# Questions at the Interface: A Minibinder for Ribonuclease VapC

The target is ribonuclease VapC from an unclassified Chloroflexota bacterium.

Target sequence: MPNIPPLPKPSSPSAPESVNEKIKAYVLDSHARLALLQREVGQERVAGLIELAHKQKAALYISLINWGEIFYIVARRQNAKVAKELMQDIEKLPLALAEVNRARVQAAAEVKSKYPVSYADAFAVALAREYGALLVTGDPEFKAVEKMVSILWLGD

Starting binder sequence: GKKTIIQEYEYIVPKDGASYYIILITLHLYMSMPPGVEINPVNKDDDDDDYREYESEDGDVKVKITREPYSDEEERIRVRIVIIEEEEDN

Predicted complex (target, then binder):
């Protein structure tokens, strides 16, 4: 029997605190986004960040590599047609798609050489370092990179 | 014989971000279906933000997502999932 847990109801403090600080930057990894959208707490945090970005109070980024991971994970679970349509929906979100270039590949490779993360996750880590951003994840494997990047945990 | 299971969900969301919540709900649905159950859009109109409908290949799972006013600053999103199953002892 399908058990489709509900998305959490947004509360007034669903977004990070509304402070009059300079805009904060956040990088979303593909694994945390997909896994945490299936869990109530992560859904609230991601929805809150999207709302802040819509209001231009936060900058959200995702690496093109992690964008591609969303596609193939959805295509495997559903099909390629559905995945293509969903990726068009995702492009409507206030989420900046960070292109891949030589410098970003090198930065990700350096992360991969030093830390036990997947190569795709290394792109998220490197991008967070590039922007001085918080890496948004619920995947405990990212604990290994806490010395390198600040993490906003989606499971707390 | 067959039985019908109905699951209903309601979300009260800010108006100016309601389309973003619809996208997140859609992703959640795609990732939450049991193995082997694929749902596809039914009669989707790109200009129709108030309604999304999905159906499995065999018609045994149907999903409807609607948006409606709730207050001056909020919208209600409703998700209705209808599942048709064979009974265990038939």
């Amino acid at each position: 029997m399908p058990n489709i847990p509900p998305l959490p109801k947004p509360s007034s403090p669903s977004a990070p605190e509304s402070v009059n600080e300079k805009i904060k930057a956040y990088v979303l990894d593909s694994h945390a986004r997909l896994a945490l959208l299936q869990r109530e707490v992560g859904q609230e945090r991601v929805a809150g960040l999207i709302e802040l970005a819509h209001k231009q109070k936060a900058a959200l980024y995702i690496s093109l590599i992690n964008w591609g991971e969303i596609f193939y994970i959805v295509a495997r679970r559903q099909n390629a047609k559905v995945a293509k349509e969903l990726m068009q929906d995702i492009e409507k979100l206030p989420l900046a798609l960070a292109e891949v270039n030589r410098a970003r590949v090198q930065a990700a490779a350096e992360v991969k050489s030093k830390y036990p993360v997947s190569y795709a996750d290394a792109f998220a880590v490197a991008l967070a370092r590039e922007y001085g951003a918080l890496l948004v994840t619920g995947d405990p494997e990212f604990k290994a990179v806490e010395k390198m990047v600040s993490i906003l945990w989606l499971g707390d | 014989g067959k039985k019908t299971i109905i699951q209903e969900y309601e979300y009260i969301v800010p108006k100016d971000g309601a389309s973003y919540y619809i996208i997140l709900i859609t992703l959640h649905l795609y990732m939450s279906m049991p193995p082997g159950v694929e749902i596809n859009p039914v009669n989707k109109d790109d200009d129709d933000d108030d309604y999304r409908e999905y159906e499995s290949e065999d018609g045994d799972v149907k999903v409807k997502i609607t948006r409606e006013p709730y207050s001056d600053e909020e919208e209600r999103i409703r998700v209705r999932i209808v599942i048709i199953e064979e009974e265990e002892d038939n």

Nothing here was measured in a lab: the structures are computed, and each effect is called from how a structure prediction model scores the interface.

## Y30M, M31E and N40S

The starting binder is the first running best. In its helix 1, Tyr30 packs on the target's Gln78, Val82 and Leu86, and its backbone hydrogen-bonds to Gln78. Next door, Met31 packs on the target's Leu34, Ile73, Val74 and Arg77. In a loop, the binder's Asn40 hydrogen-bonds to the target's Asn79. All three change together. Rank this mutant against the running best: which binds the target more strongly?

Prediction: the mutant appears stronger, and it becomes the running best. Met30 still packs on Gln78 and Val82, Glu31 hydrogen-bonds to Gln78, and Ser40 keeps the bond to Asn79 while also packing on Lys81. The binder shifts in its pose as well. The new polar contact from Glu31 may help, but the three replacements can't be separated.

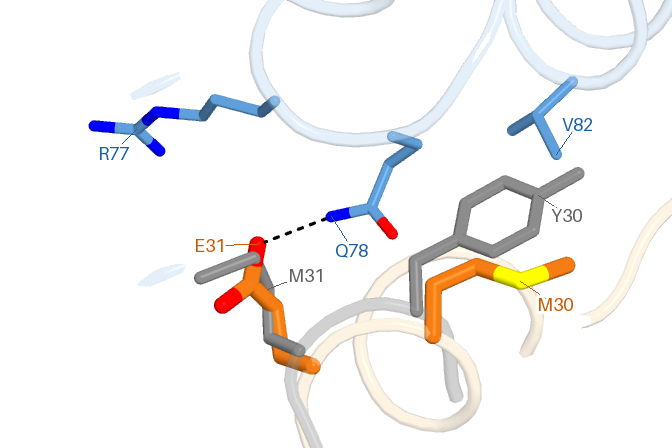
Close-up of Y30M and M31E, with the old binder laid onto the new pose: old side chains gray, new ones orange, and the target's Arg77, Gln78 and Val82 blue. These views use one predicted model apiece and draw its polar contacts as dashes; some don't hold up in repeat predictions, and the text doesn't count them.

## S19N

Ser19 sits in the binder's helix 1, where it only grazes the target's Lys92 and Leu93. Asparagine is larger and carries an amide. Is the S19N mutant a poorer binder of the target than the running best?

Prediction: no, it is a better binder, and S19N is carried forward. Yet Asn19 grazes the same two target residues as before, and the other changes are small exchanges of packing elsewhere. The contacts don't explain the gain.

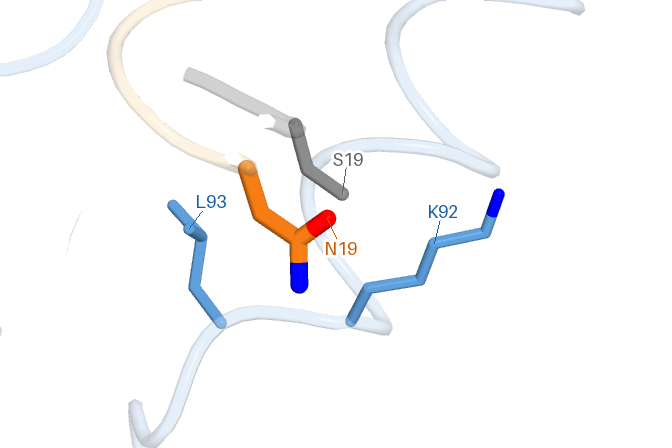
Close-up of S19N with the target's Lys92 and Leu93.

## Y20L

Tyr20, in the binder's helix 1, now packs on Val46, Ala47 and Ile50 of a target helix. Leucine is also hydrophobic, but smaller and without the aromatic ring. Assume Y20L were introduced. Is binding to the target predicted to drop?

Prediction: yes, it is predicted to drop, so Tyr20 stays. Leu20 still reaches Ala47 and Ile50 and picks up Leu36, but it loses Val46. Nearby, the binder's Asp16 and Tyr21 each lose a packing contact. A likely reason is that the smaller side chain fills this greasy patch less well.

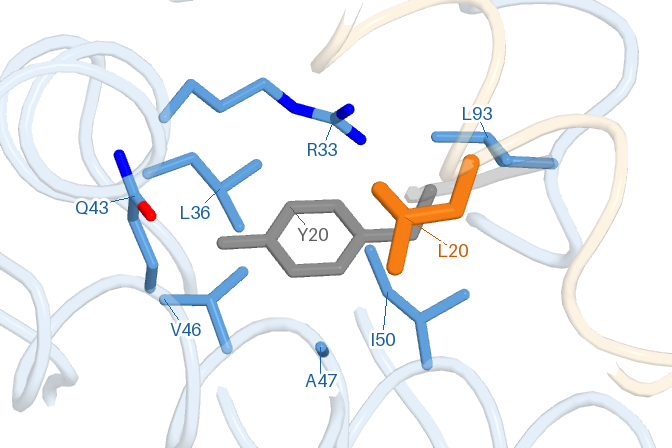
Close-up of Y20L with the target's Arg33, Leu36, Gln43, Val46, Ala47, Ile50 and Leu93.

## Y11F and S40N

Tyr11, in the binder's strand 1, packs on the target's Leu7, and its side chain hydrogen-bonds to that residue's backbone. Ser40, in a loop, hydrogen-bonds to the target's Asn79 and packs on Lys81. I'm sorry to bother you, but could you say whether Y11F together with S40N is a favourable change for binding the target?

Prediction: no, unfavourable, and the running best stands. Phe11 still packs on Leu7 but has no hydroxyl, so the hydrogen bond is gone. Asn40 keeps both of Ser40's contacts. The lost hydroxyl is a plausible cause, though the pair was never split, and the binder's Arg52 also loses its salt bridge with Glu85.

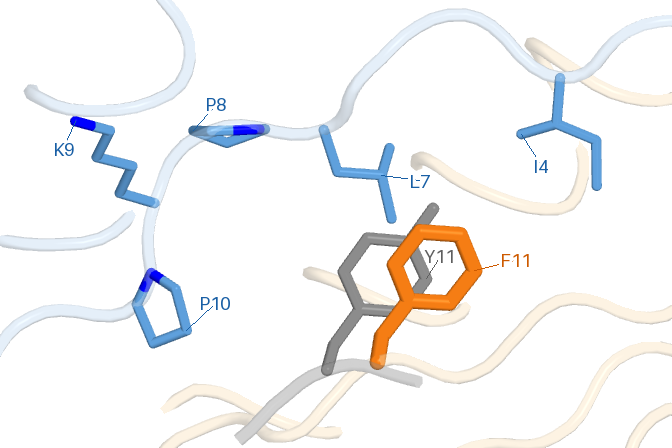
Close-up of Y11F with the target's Ile4, Leu7, Pro8, Lys9 and Pro10.

## P14F, M30Q and P34T

Pro14, in the binder's strand 1, packs on the target's Pro13 and Glu51. Met30, in helix 1, packs on Gln78 and Val82, and Pro34, in a loop, packs on Pro2. Would you kindly tell me whether the mutant with P14F, M30Q and P34T is a gain or a loss for binding, in your view?

Prediction: seemingly a loss, and a large one, so all three are dropped. The model no longer places this binder reliably on the target, which leaves no new contacts to read. Which replacement does the damage, or whether they act jointly, remains open.

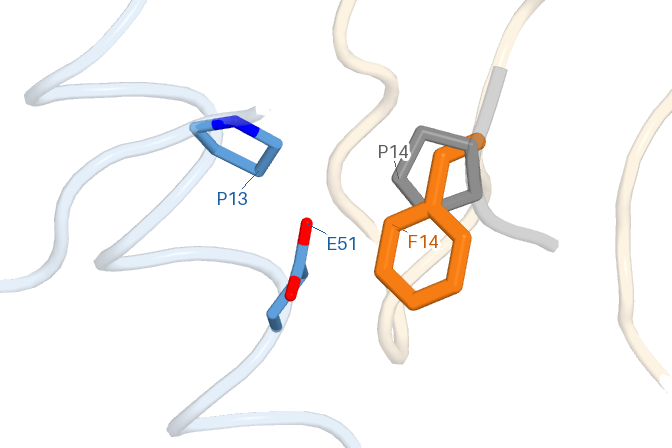
Close-up of P14F, with the mutant laid onto the earlier design's pose, and the target's Pro13 and Glu51.

## R52L

Arg52, in the binder's strand 2, forms salt bridges with the target's Glu85 and Asp89, although the target's Lys92, also positive, lies close by. Leucine is hydrophobic and uncharged. Claim: the R52L mutant and the running best bind the target about equally. True or false?

Prediction: false; the mutant binds far worse, and Arg52 is kept. No dependable placement on the target survives. The likely reason is charge: leucine can't pair with two acidic residues.

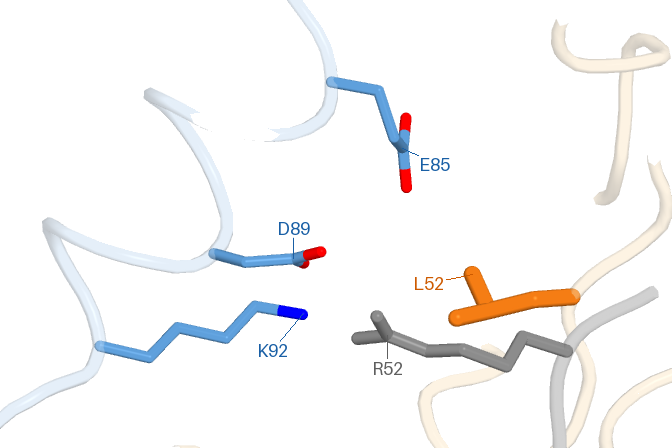
Close-up of R52L with the target's Glu85, Asp89 and Lys92.

## I39F and D49G

Ile39 lies in a binder loop, where its backbone hydrogen-bonds to the target's Asn79. Asp49, in another loop, just grazes Lys92. Rank the mutant with I39F and D49G against the running best: which binds the target more strongly?

Prediction: the running best binds far more strongly, and it stays in place. The backbone of Phe39 bonds to both Gln78 and Asn79, while Gly49 has no steady contact. Around them, the binder's Glu31 loses its bond to Gln78 and Ser40 its bond to Asn79. Bulky Phe39 may disturb these polar neighbours, but the loss of Asp49's charge can't be ruled out.

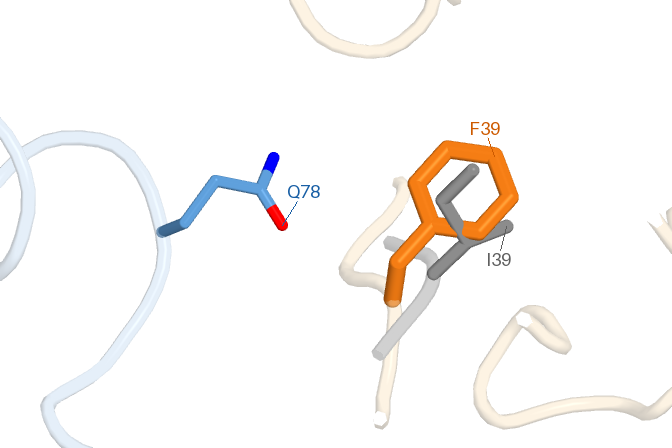
Close-up of I39F with the target's Gln78.

## E31V

Glu31, in the binder's helix 1, forms a salt bridge with the target's Arg77 and a hydrogen bond with Gln78. Valine is smaller, hydrophobic and uncharged. Is the E31V mutant a poorer binder of the target than the running best?

Prediction: yes, a far poorer binder, so Glu31 remains. Only the backbone of Val31 now makes hydrogen bonds, to Gln38 and Arg77. The pose shifts too, taking the binder's Tyr20 off Val46 and Ala47 and onto His54 and Leu93. Losing the negative charge opposite Arg77 is the probable cause.

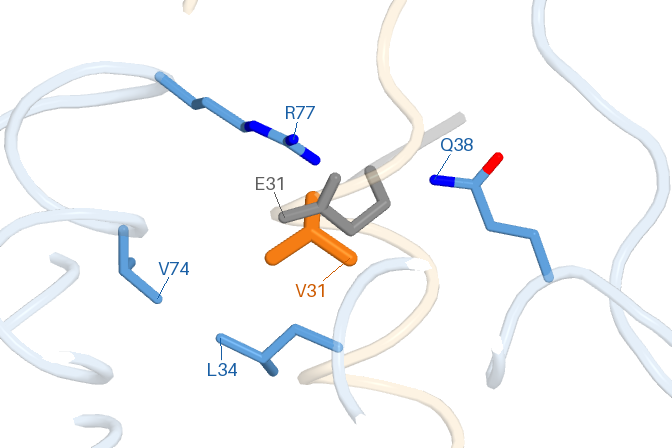
Close-up of E31V, with the old binder laid onto the new pose, and the target's Leu34, Gln38, Val74 and Arg77.

## P14T and I23L

Pro14 packs on the target's Pro13 and Glu51. Ile23, in the binder's helix 1, packs on Leu86, Asp89, Ile90 and Leu93. Threonine brings a hydroxyl; leucine is the same size as isoleucine but branches differently. Assume P14T and I23L were introduced. Is binding to the target predicted to drop?

Prediction: yes, predicted to drop, and neither is kept. Thr14 gains a hydrogen bond to Glu51 but loses Pro13, while Leu23 keeps only Asp89 and Ile90. The poorer fit of leucine among hydrophobic residues may matter, though the two changes are not separated.

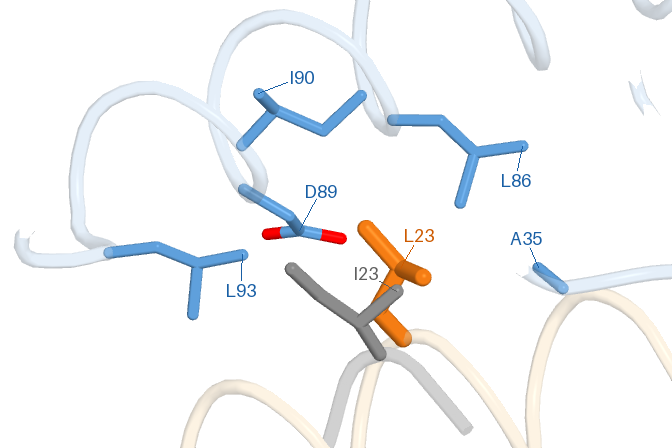
Close-up of I23L with the target's Ala35, Leu86, Asp89, Ile90 and Leu93.

## Y11F, Y21R and L24Q

Tyr11 packs on the target's Leu7 and hydrogen-bonds to its backbone. In the binder's helix 1, Tyr21 packs on Pro10 and Ala47, and Leu24 packs on Gln43. I'm sorry to bother you again, but could you say whether Y11F, Y21R and L24Q together are a favourable change for binding the target?

Prediction: no, unfavourable, and the running best holds. Arg21 gains a salt bridge with Glu44 and Gln24 a hydrogen bond with Gln43, but Phe11 has no steady contact. The new polar contacts apparently don't repay the lost packing; no single replacement can be blamed.

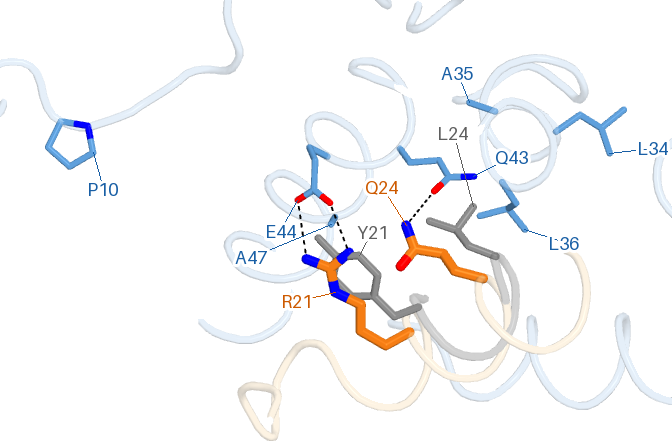
Close-up of Y21R and L24Q with the target's Pro10, Leu34, Ala35, Leu36, Gln43, Glu44 and Ala47.

## Y11M, L24K and E31W

The same Tyr11 and Leu24 change again, this time to methionine and lysine. Glu31, with its salt bridge to Arg77 and hydrogen bond to Gln78, becomes tryptophan. Would you kindly tell me whether this mutant is a gain or a loss for binding, in your view?

Prediction: seemingly a loss, and a large one; nothing is carried forward. The model finds no trustworthy pose, so there are no new contacts to compare. Removing Glu31's charge may contribute, since tryptophan can't form that salt bridge, but the three changes came together.

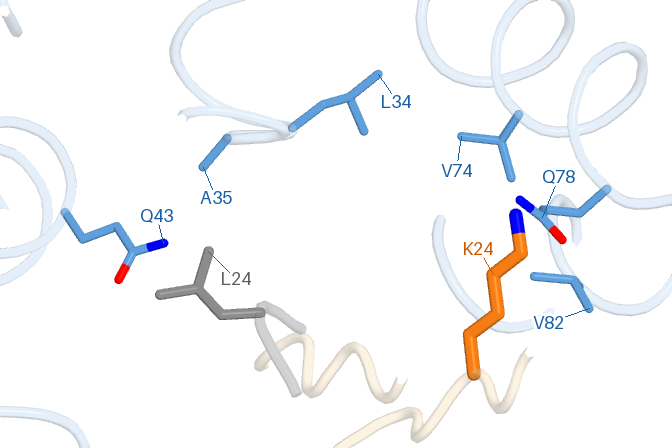
Close-up of L24K, with the mutant laid onto the earlier design's pose, and the target's Leu34, Ala35, Gln43, Val74, Gln78 and Val82.

## R52F

Back to Arg52, paired with the target's Glu85 and Asp89 and close to Lys92. Phenylalanine offers a large aromatic ring but no charge. Claim: the R52F mutant and the running best bind the target about equally. True or false?

Prediction: false; the mutant binds far worse, and Arg52 stays. Again the binder has no reliable placement. Like leucine, phenylalanine can't form the salt bridges, which probably accounts for the fall.

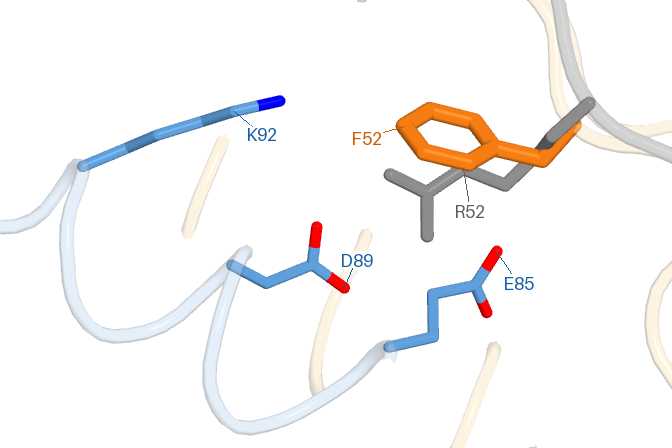
Close-up of R52F, with the mutant laid onto the earlier design's pose, and the target's Glu85, Asp89 and Lys92.

## Y20R and I25E

Tyr20 packs on the target's Val46, Ala47 and Ile50. Ile25, also in the binder's helix 1, packs on Leu7. Both replacements bring charge. Rank the mutant with Y20R and I25E against the running best: which binds the target more strongly?

Prediction: the running best binds far more strongly, and it is retained. The mutant takes a different pose. Arg20 gains a salt bridge with Glu51 and a hydrogen bond with His54, while Glu25 merely grazes Arg39 and Gln43. Placing charge where hydrophobic side chains had packed is a likely problem, with the blame undivided.

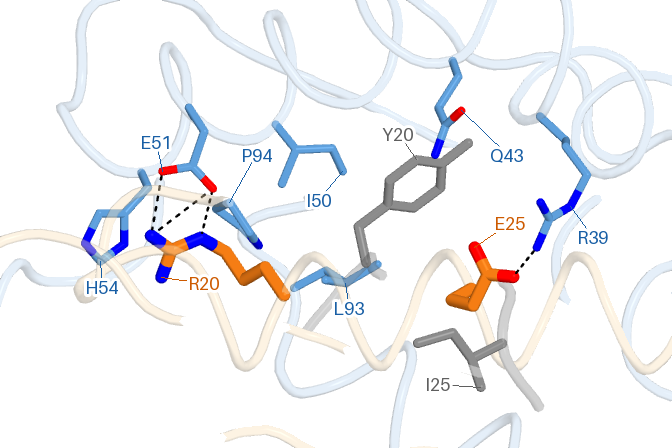
Close-up of Y20R and I25E with the target's Arg39, Gln43, Ile50, Glu51, His54, Leu93 and Pro94.

## D16E, Y20L and D46S

Asp16, in a binder loop, packs on the target's Glu51 and His54, and its backbone hydrogen-bonds to His54. Tyr20 has its usual trio, Val46, Ala47 and Ile50. Asp46, in another loop, has no steady contact. Is the mutant with D16E, Y20L and D46S a poorer binder of the target than the running best?

Prediction: yes, a poorer binder, and all three are set aside. Glu16 keeps the backbone bond and packs on His54 and Lys55. Leu20 again loses Val46, and Ser46 touches nothing steadily. The smaller Leu20 is a reasonable suspect, as Y20L alone is also predicted to weaken binding.

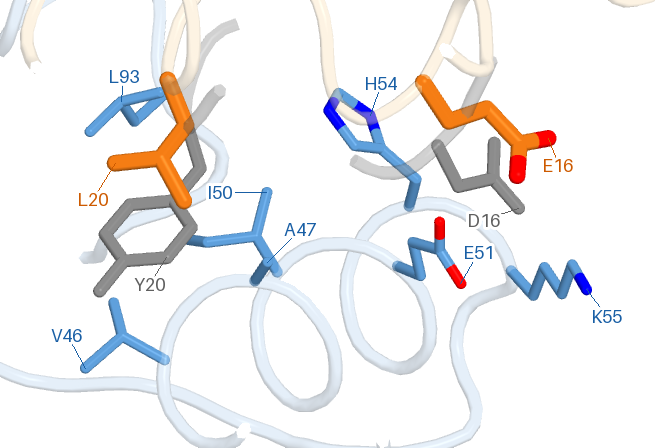
Close-up of D16E and Y20L with the target's Val46, Ala47, Ile50, Glu51, His54, Lys55 and Leu93.

## G17I and T26V

Gly17, in a binder loop, only grazes the target's Glu51. Thr26, in helix 1, only grazes Glu85. Both replacements are more hydrophobic. Assume G17I and T26V were introduced. Is binding to the target predicted to drop?

Prediction: no, it's predicted to rise, and both are carried forward. Ile17 packs on Pro13, Ala47 and Glu51, whereas Val26 still only grazes Glu85. The new packing by Ile17 is the likelier source of the gain, though the pair was not tested apart.

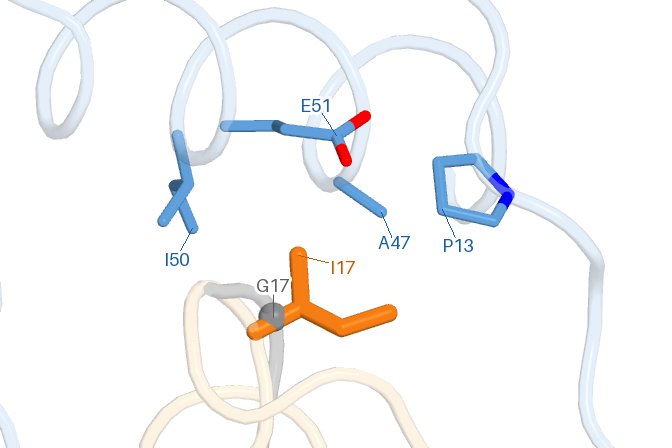
Close-up of G17I with the target's Pro13, Ala47, Ile50 and Glu51.

## The final design

This last mutant is the overall best, predicted to bind far better than the starting binder. It carries G17I, S19N, T26V, Y30M, M31E and N40S.

Final binder sequence: GKKTIIQEYEYIVPKDIANYYIILIVLHLMESMPPGVEISPVNKDDDDDDYREYESEDGDVKVKITREPYSDEEERIRVRIVIIEEEEDN

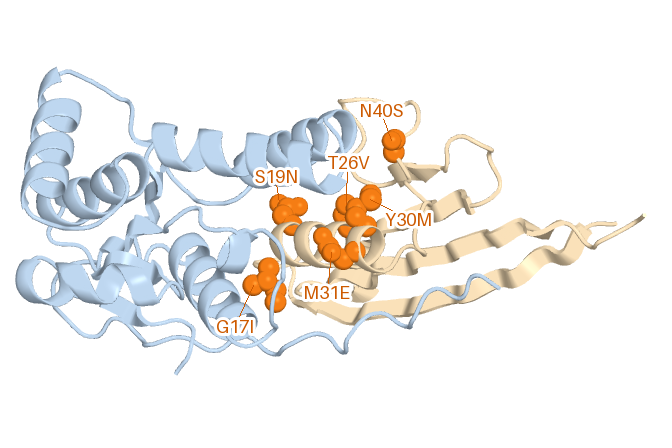
The whole final complex, with the target pale blue, the binder pale orange, and the side chains that differ from the start shown as orange spheres.

## What this target wants from a binder

The clearest preference is for charge in two places. The predictions favor arginine at binder position 52, facing the target's Glu85 and Asp89; both uncharged replacements, tested alone, are predicted to be far worse. They also favor glutamate at 31, facing Arg77 and Gln78, where valine alone costs a great deal.

Between these charges, the interface favors hydrophobic side chains that fill space. Tyrosine at 20 suits Val46, Ala47 and Ile50 better than leucine does, and arginine there fares badly in a pair. Isoleucine at 23 and leucine at 24 look worth keeping, as does isoleucine at 17, but those positions changed only alongside others. The same doubt covers tyrosine at 11, although every mutant that replaces it is predicted to be weaker.

In the loop facing Asn79, serine at 40 and isoleucine at 39 belong to the best design, without proof that either is essential. What to avoid, then, is removing the charges at 52 and 31, shrinking Tyr20, or trading helix 1's hydrophobic contacts for polar ones on the strength of a single new bond.